Minibinder variants against a Bacilli histidyl-tRNA synthetase

The target was histidyl-tRNA synthetase from Bacilli, possibly a single domain of it, and the binder was an 85-residue helical miniprotein.

Target sequence: MLALEEEGIELDIEENLDLFIVTMGDQADRYAVKLLNHLRHNGIKADKDYLQRKIKGQMKQADRLGAKFTIVIGDQELENNKIDVKNMTTGESETIELDALVEYFKK

Starting design: SSLRERALDRFAYLMENFFDDETYRFLEEEYGLEAFIEALFDGGFEEVARPFRERFGEADEEILRMLRDYVRREEIFREFREEYQ

Folding the sequences together gives this model.
Amino acid sequence: MLALEEEGIELDIEENLDLFIVTMGDQADRYAVKLLNHLRHNGIKADKDYLQRKIKGQMKQADRLGAKFTIVIGDQELENNKIDVKNMTTGESETIELDALVEYFKK
Amino acid sequence: SSLRERALDRFAYLMENFFDDETYRFLEEEYGLEAFIEALFDGGFEEVARPFRERFGEADEEILRMLRDYVRREEIFREFREEYQ
Repeated sequence: MLALEEEGIELDIEENLDLFIVTMGDQADRYAVKLLNHLRHNGIKADKDYLQRKIKGQMKQADRLGAKFTIVIGDQELENNKIDVKNMTTGESETIELDALVEYFKK
Repeated sequence: SSLRERALDRFAYLMENFFDDETYRFLEEEYGLEAFIEALFDGGFEEVARPFRERFGEADEEILRMLRDYVRREEIFREFREEYQ
């Protein structure tokens, strides 16, 4: 009974997901698995949907997991090497190159 | 035209990836795909968004705004709109 207060305090500082990767299409979904592993190797708390949900369902998952940021990857993003990183709190987006994602989160 | 067919095919693909079947059918039946593409550009979007929000809720309206932003970025839809003006 006495230790319960300390457990609650420690749990309250757990960080939310940094990035949720939203995908559209099979090619983007396969690429996102590789990207996810790369981000995680670099210490970024990232996740993606594994159930091939529509974008609506993926955005609901991102919100439920408390993701700070989202990106959407489809064929055009892969072809252009560009994505919009959306801040889930402000709703504002920034366009960056796909291969700059790790740098974006390290700053 | 070839532009028209490509734009409508691309738009149908985006719709299928963004929404479930019920929502897709509602938008197609209420507006038609061509008029809906035009509304996702300036001027008419809020007239679509309000009844959409009333029917499907605020979370679904946010997804509709994401679709609008996606369509606005793609050159095929800007070309389609200019030809159709």

All structures and outcomes below were computed, and none was measured.

The starting design met the target mainly through helices 1 and 5. On helix 1, Y13, L14, N17 and F18 gathered around target M24, while E16, N17 and F18 made backbone hydrogen bonds to target K54, I55 and K56, respectively. On helix 5, I63 and M66 lay against target M59, and Y70 against target M24 and E77. Binder D60, E62 and R73 formed salt bridges with target K56, K86 and D84, in that order. Each variant was compared with the best design so far, called the parent sequence.

Variant 1. N17Q with F18Y was predicted to diminish binding. Q17 preserved the contacts of N17, and Y18 still met target I55 and K56 but no longer packed against M24. The added hydroxyl may have suited this hydrophobic patch poorly, though the longer amide at 17 could also have contributed.

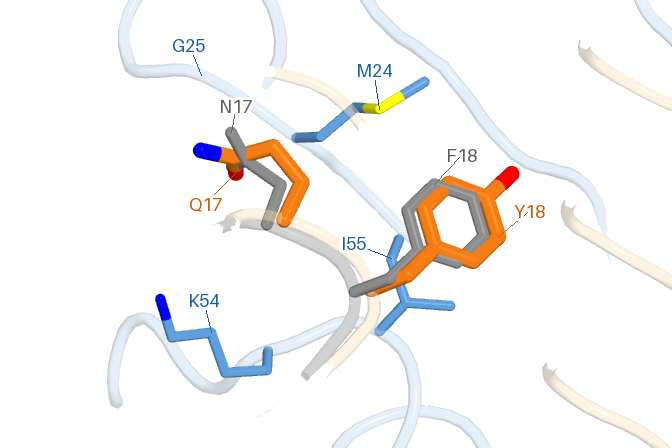
F18Y and N17Q near target M24, G25, K54 and I55, with old side chains gray, new ones orange and target residues blue. These views use one predicted model apiece and draw its polar contacts as dashes; the discussion ignores those that don't recur across predictions.

Variant 2. The pair Y13F and M66I was predicted to be damaging. On helix 1, F13 still rested on target M24, and on helix 5, I66 still rested on target M59. The contacts therefore left the decline unexplained, although branched isoleucine might fit less easily than flexible methionine.

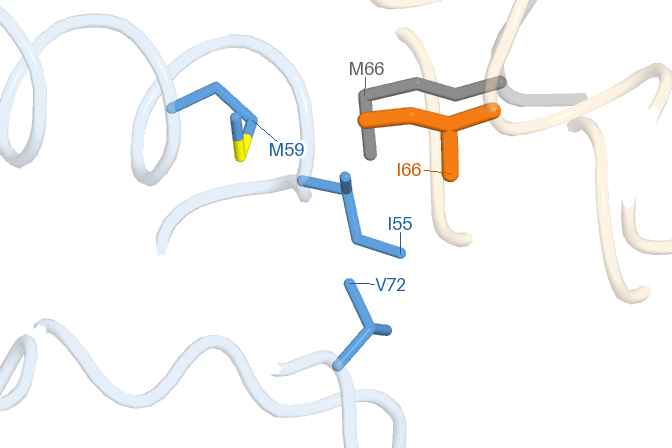
M66I beside target I55, M59 and V72.

Variant 3. L14Q and D60H were predicted to diminish binding sharply, and the binder could not be placed reliably. L14 had supplied a hydrophobic contact to target M24, and D60 a negative partner for target K56. Glutamine is polar and histidine carries no negative charge, so either replacement could have been responsible.

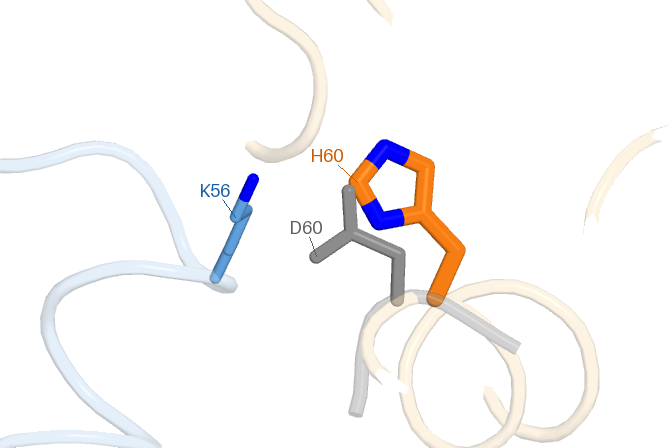
D60H near target K56, with the variant overlaid on the parent's pose.

Variant 4. Combining R10T with I63Q was predicted to be severely damaging, leaving the binding mode uncertain. R10 on helix 1 had only grazed target Q76, whereas I63 had packed against target K56 and M59. A polar amide in that nonpolar contact seemed the likelier cause, but was not tested alone.

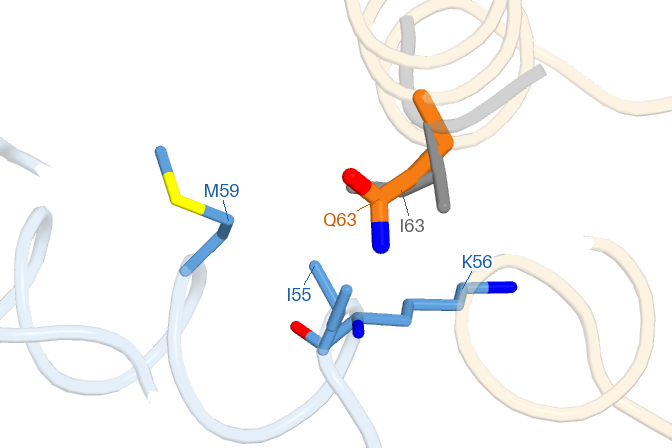
I63Q among target I55, K56 and M59.

Variant 5. With R10E and F18Q, predicted binding diminished greatly and no dependable complex emerged. Glutamine removed the aromatic ring that had lain on target M24 and I55. Glutamate reversed the charge at binder position 10, near the acidic target residues D75 and E77, which may have added repulsion.

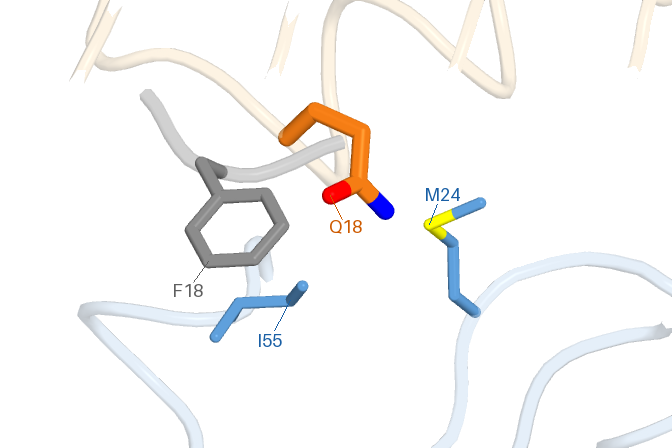
F18Q beside target M24 and I55.

Variant 6. F18Q, now paired with D60E, was again predicted to be highly damaging, with no trustworthy placement. Glutamate retained the charge that D60 had offered target K56, though on a longer side chain. The replacement shared with variant 5 pointed toward a need for hydrophobic packing at binder position 18.

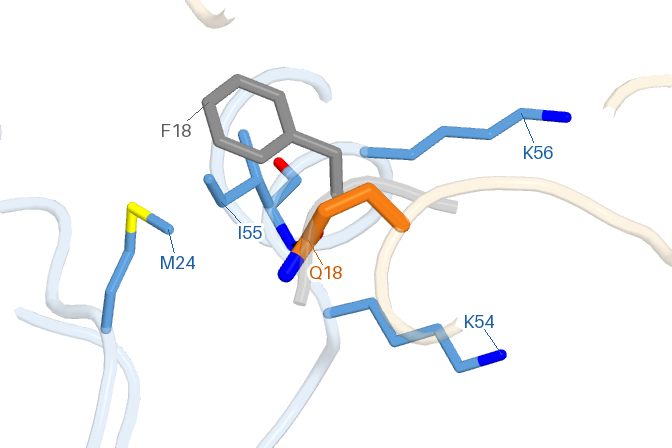
F18Q near target M24, K54, I55 and K56.

Variant 7. Y13N together with E74Y was predicted to diminish binding. Y74, in the loop after helix 5, lay against target Q76 as E74 had. The small, polar N13 lost the tyrosine's contact with target M24, making reduced cover of that methionine a plausible explanation.

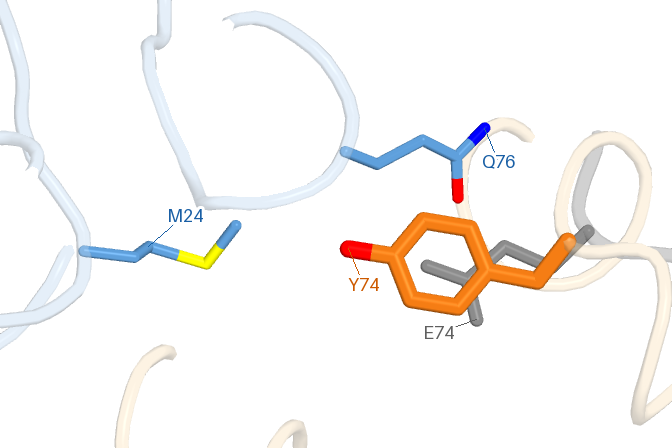
E74Y with target M24 and Q76.

Variant 8. E16R and R73K were predicted to boost binding. R16 kept the backbone hydrogen bond to target K54, which needs no particular side chain, and K73 kept the salt bridge to target D84. These retained contacts did not reveal which replacement helped, or why. Both were carried forward in the new parent sequence.

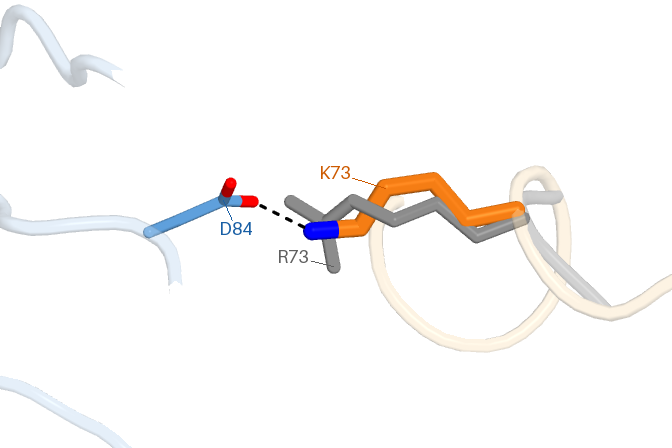
R73K facing target D84.

Variant 9. N17W with Y70R was predicted to be tolerated, with no clear gain. W17 extended its packing from target M24 to G25 and K54. R70 exchanged the tyrosine's packing and hydrogen bond for a salt bridge to target E77. Binder K73 also reached E77, and binder D21 paired with target K54. However, the F18 backbone bond to target K56 disappeared, as did a salt bridge the parent now made from R10 to target D75. Gains and losses may have cancelled, and the parent sequence was kept.

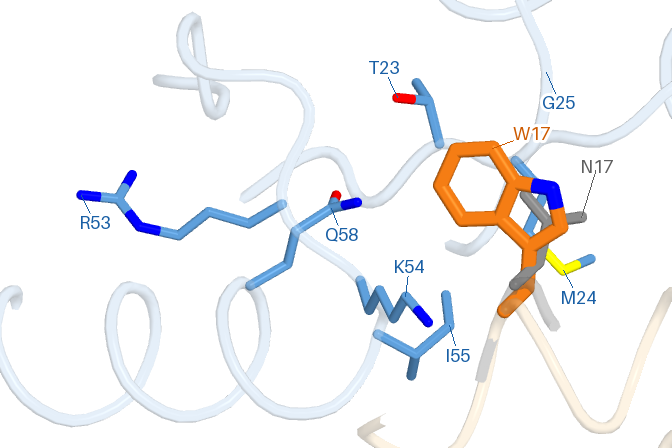
N17W among target T23, M24, G25, R53, K54, I55 and Q58.

Variant 10. N17Q and F18Y, repeated in the current parent sequence, were again predicted to be damaging. Both backbone bonds persisted, and this time Y18 touched target M24, which the parent's F18 no longer did. Binder R10 lost its bridge to target D75. Missing M24 contact thus could not explain both results for this pair, and a subtler misfit seemed possible.

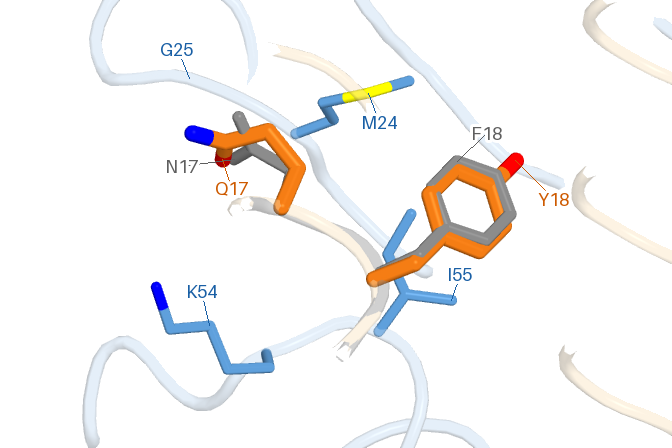
F18Y and N17Q beside target M24, G25, K54 and I55.

Variant 11. For Y13M with F19S, the prediction was greatly diminished binding. M13 did not maintain the tyrosine's contact with target M24, and binder R10 again parted from target D75. Loop residue F19 had only brushed target K54, while S19 made a backbone hydrogen bond to it. That bond evidently did not compensate, and removing F19 may also have loosened the binder's own packing.

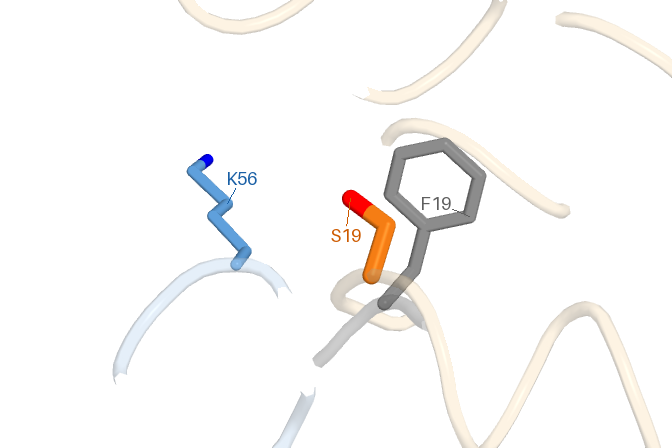
F19S near target K56.

Variant 12. D60A and Y70D were predicted to be very damaging, and no convincing bound arrangement remained. Alanine could not form the salt bridge to target K56. Aspartate removed the ring from target M24 and put a negative charge near target E77, so lost attraction and new repulsion may have combined.

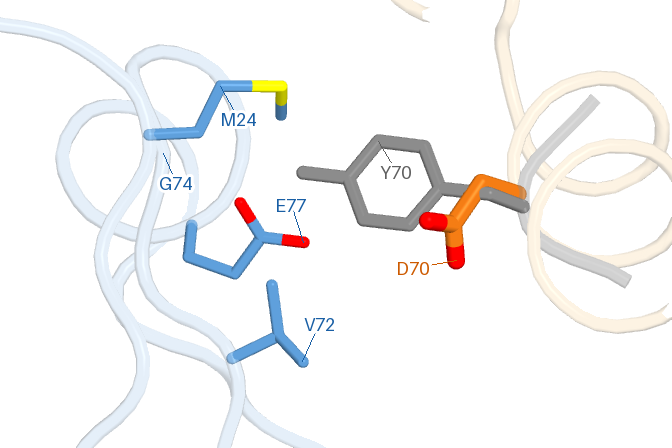
Y70D near target M24, V72, G74 and E77, with the variant overlaid on the parent's pose.

Variant 13. L40S with Y70R was predicted to be advantageous. Position 40, on helix 3, had no lasting target contact before or after. R70 gave up the tyrosine's packing on target M24 and formed a salt bridge with target E77, which binder K73 also engaged. Positive charge appeared to suit this acidic patch, although Y70R had brought no net gain alongside N17W, and an indirect effect of L40S remained possible. This variant became the parent sequence.

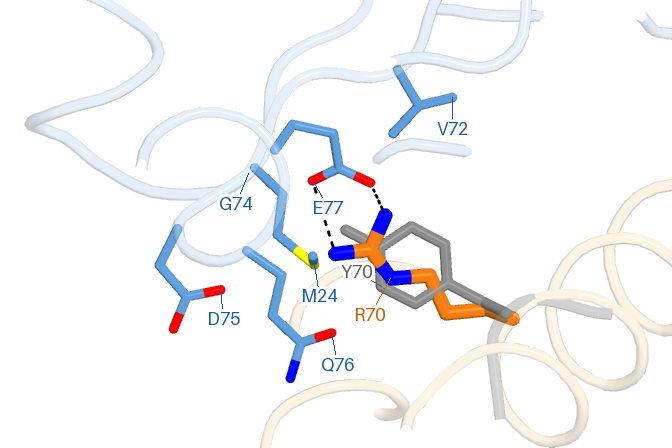
Y70R among target M24, V72, G74, D75, Q76 and E77.

Variant 14. The replacements Y13S and M66N were predicted to diminish binding drastically, leaving the binder's position unresolved. Y13 had covered target M24 and M66 had covered target M59. Short polar side chains at both sites probably stripped hydrophobic contact from both interface helices.

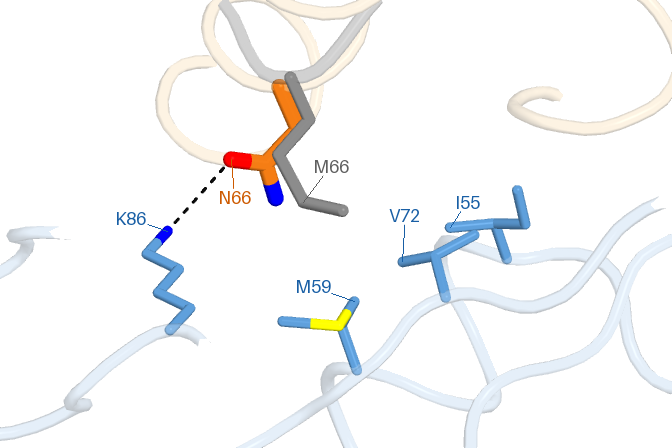
M66N near target I55, M59, V72 and K86.

Variant 15. F18R plus E74Q was predicted to be severely damaging and gave no reliable complex. F18 had packed on target I55, and E74 on target Q76. Glutamine is close to glutamate in shape, so suspicion fell mainly on the charged arginine entering a hydrophobic site.

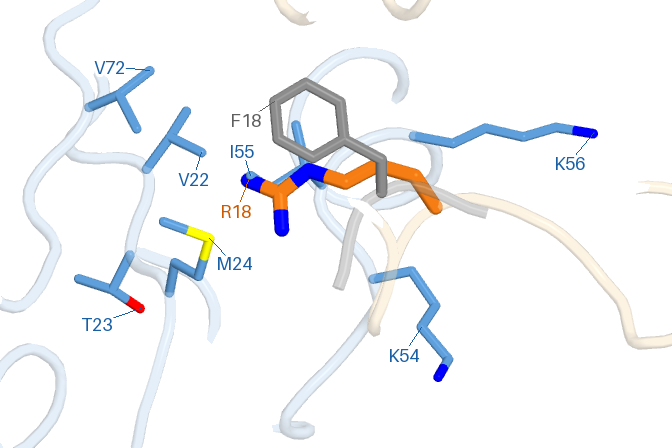
F18R near target V22, T23, M24, K54, I55, K56 and V72, with the variant overlaid on the parent's pose.

Variant 16. E61A and Y84N were predicted to boost binding. Neither position, on helices 5 and 6 respectively, touched the target consistently before or after, so contacts did not account for the gain. Alanine's preference for helices might have steadied helix 5. Both replacements entered the parent sequence.

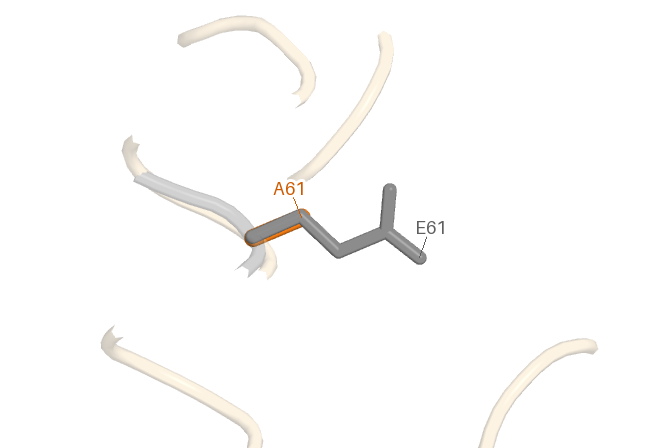
E61A, with no target residue close enough to be drawn.

Variant 17. A59E with E62A was predicted to leave binding about the same. On helix 5, A62 gave up the salt bridge to target K86, and E59 brought a negative charge close to target D63, where alanine had made no contact. Both changes looked unfavorable, yet were tolerated, suggesting that the K86 bridge was dispensable. The parent sequence stood.

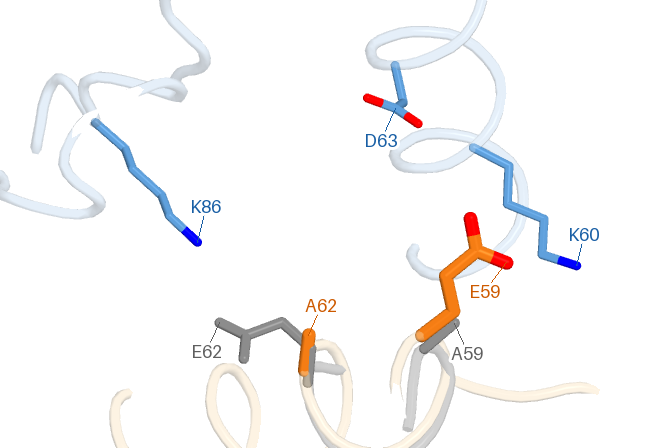
A59E and E62A near target K60, D63 and K86.

Variant 18. R16K and R70A were predicted to diminish binding markedly. K16 retained the positive charge and the backbone bond to target K54, but A70 lost the salt bridge to target E77. Binder R10 and Y13 also left target D75 and M24, respectively, while F18 regained M24. Removing the arginine at 70 probably let the interface shift.

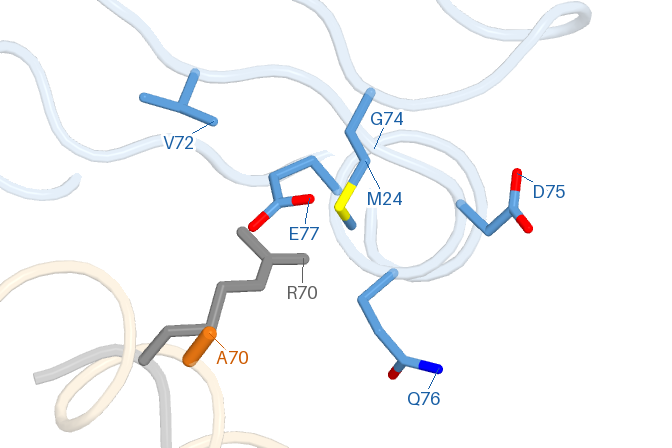
R70A near target M24, V72, G74, D75, Q76 and E77.

Variant 19. A59E and R81A were predicted to be tolerated, without a clear benefit. E59 made only a glancing contact with target K60, and position 81, on helix 6, had no stable target contact as either residue. Both seemed peripheral, and neither replacement was adopted.

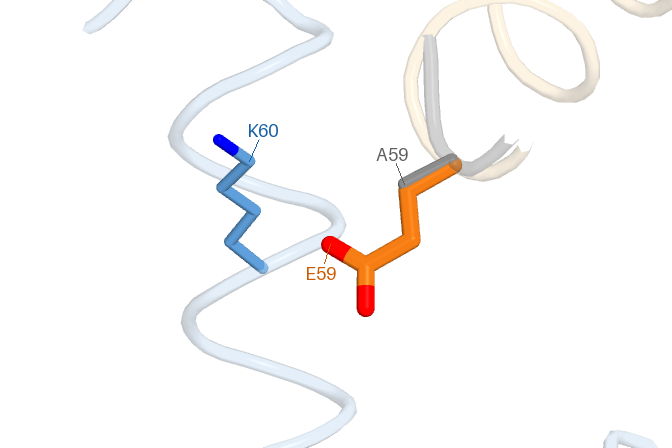
A59E near target K60.

The best design was variant 16, which carried E16R, L40S, E61A, Y70R, R73K and Y84N. It was predicted to bind far better than the start, with a confidently modelled interface.

Final design: SSLRERALDRFAYLMRNFFDDETYRFLEEEYGLEAFIEASFDGGFEEVARPFRERFGEADAEILRMLRDRVRKEEIFREFREENQ

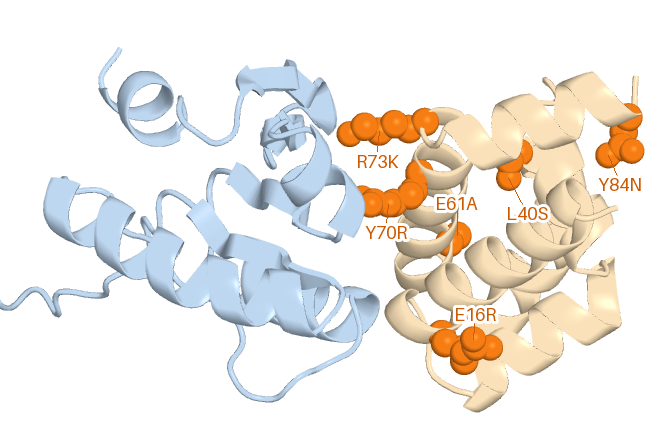
The final complex, with the target pale blue, the binder pale orange and side chains that differ from the start as orange spheres.

For this target, the predictions favored hydrophobic cover of M24, I55 and M59. Binder Y13 and L14 supplied it at M24, F18 at I55, and I63 and M66 at M59. Every variant that altered one of these fared worse, even with conservative replacements, although each also carried a second change. Binder positions 16 to 18 added backbone hydrogen bonds to target K54 through K56, with arginine at 16 and asparagine at 17 in the best design.

Around that core, the predictions favored complementary charges: binder R10, R70 and K73 facing target D75, E77 and D84, and binder D60 facing target K56. The bridge from binder E62 to target K86 appeared less important. They argued against polar or charged side chains in the hydrophobic core, especially at binder position 18, against alanine or aspartate at 70, and against replacing D60.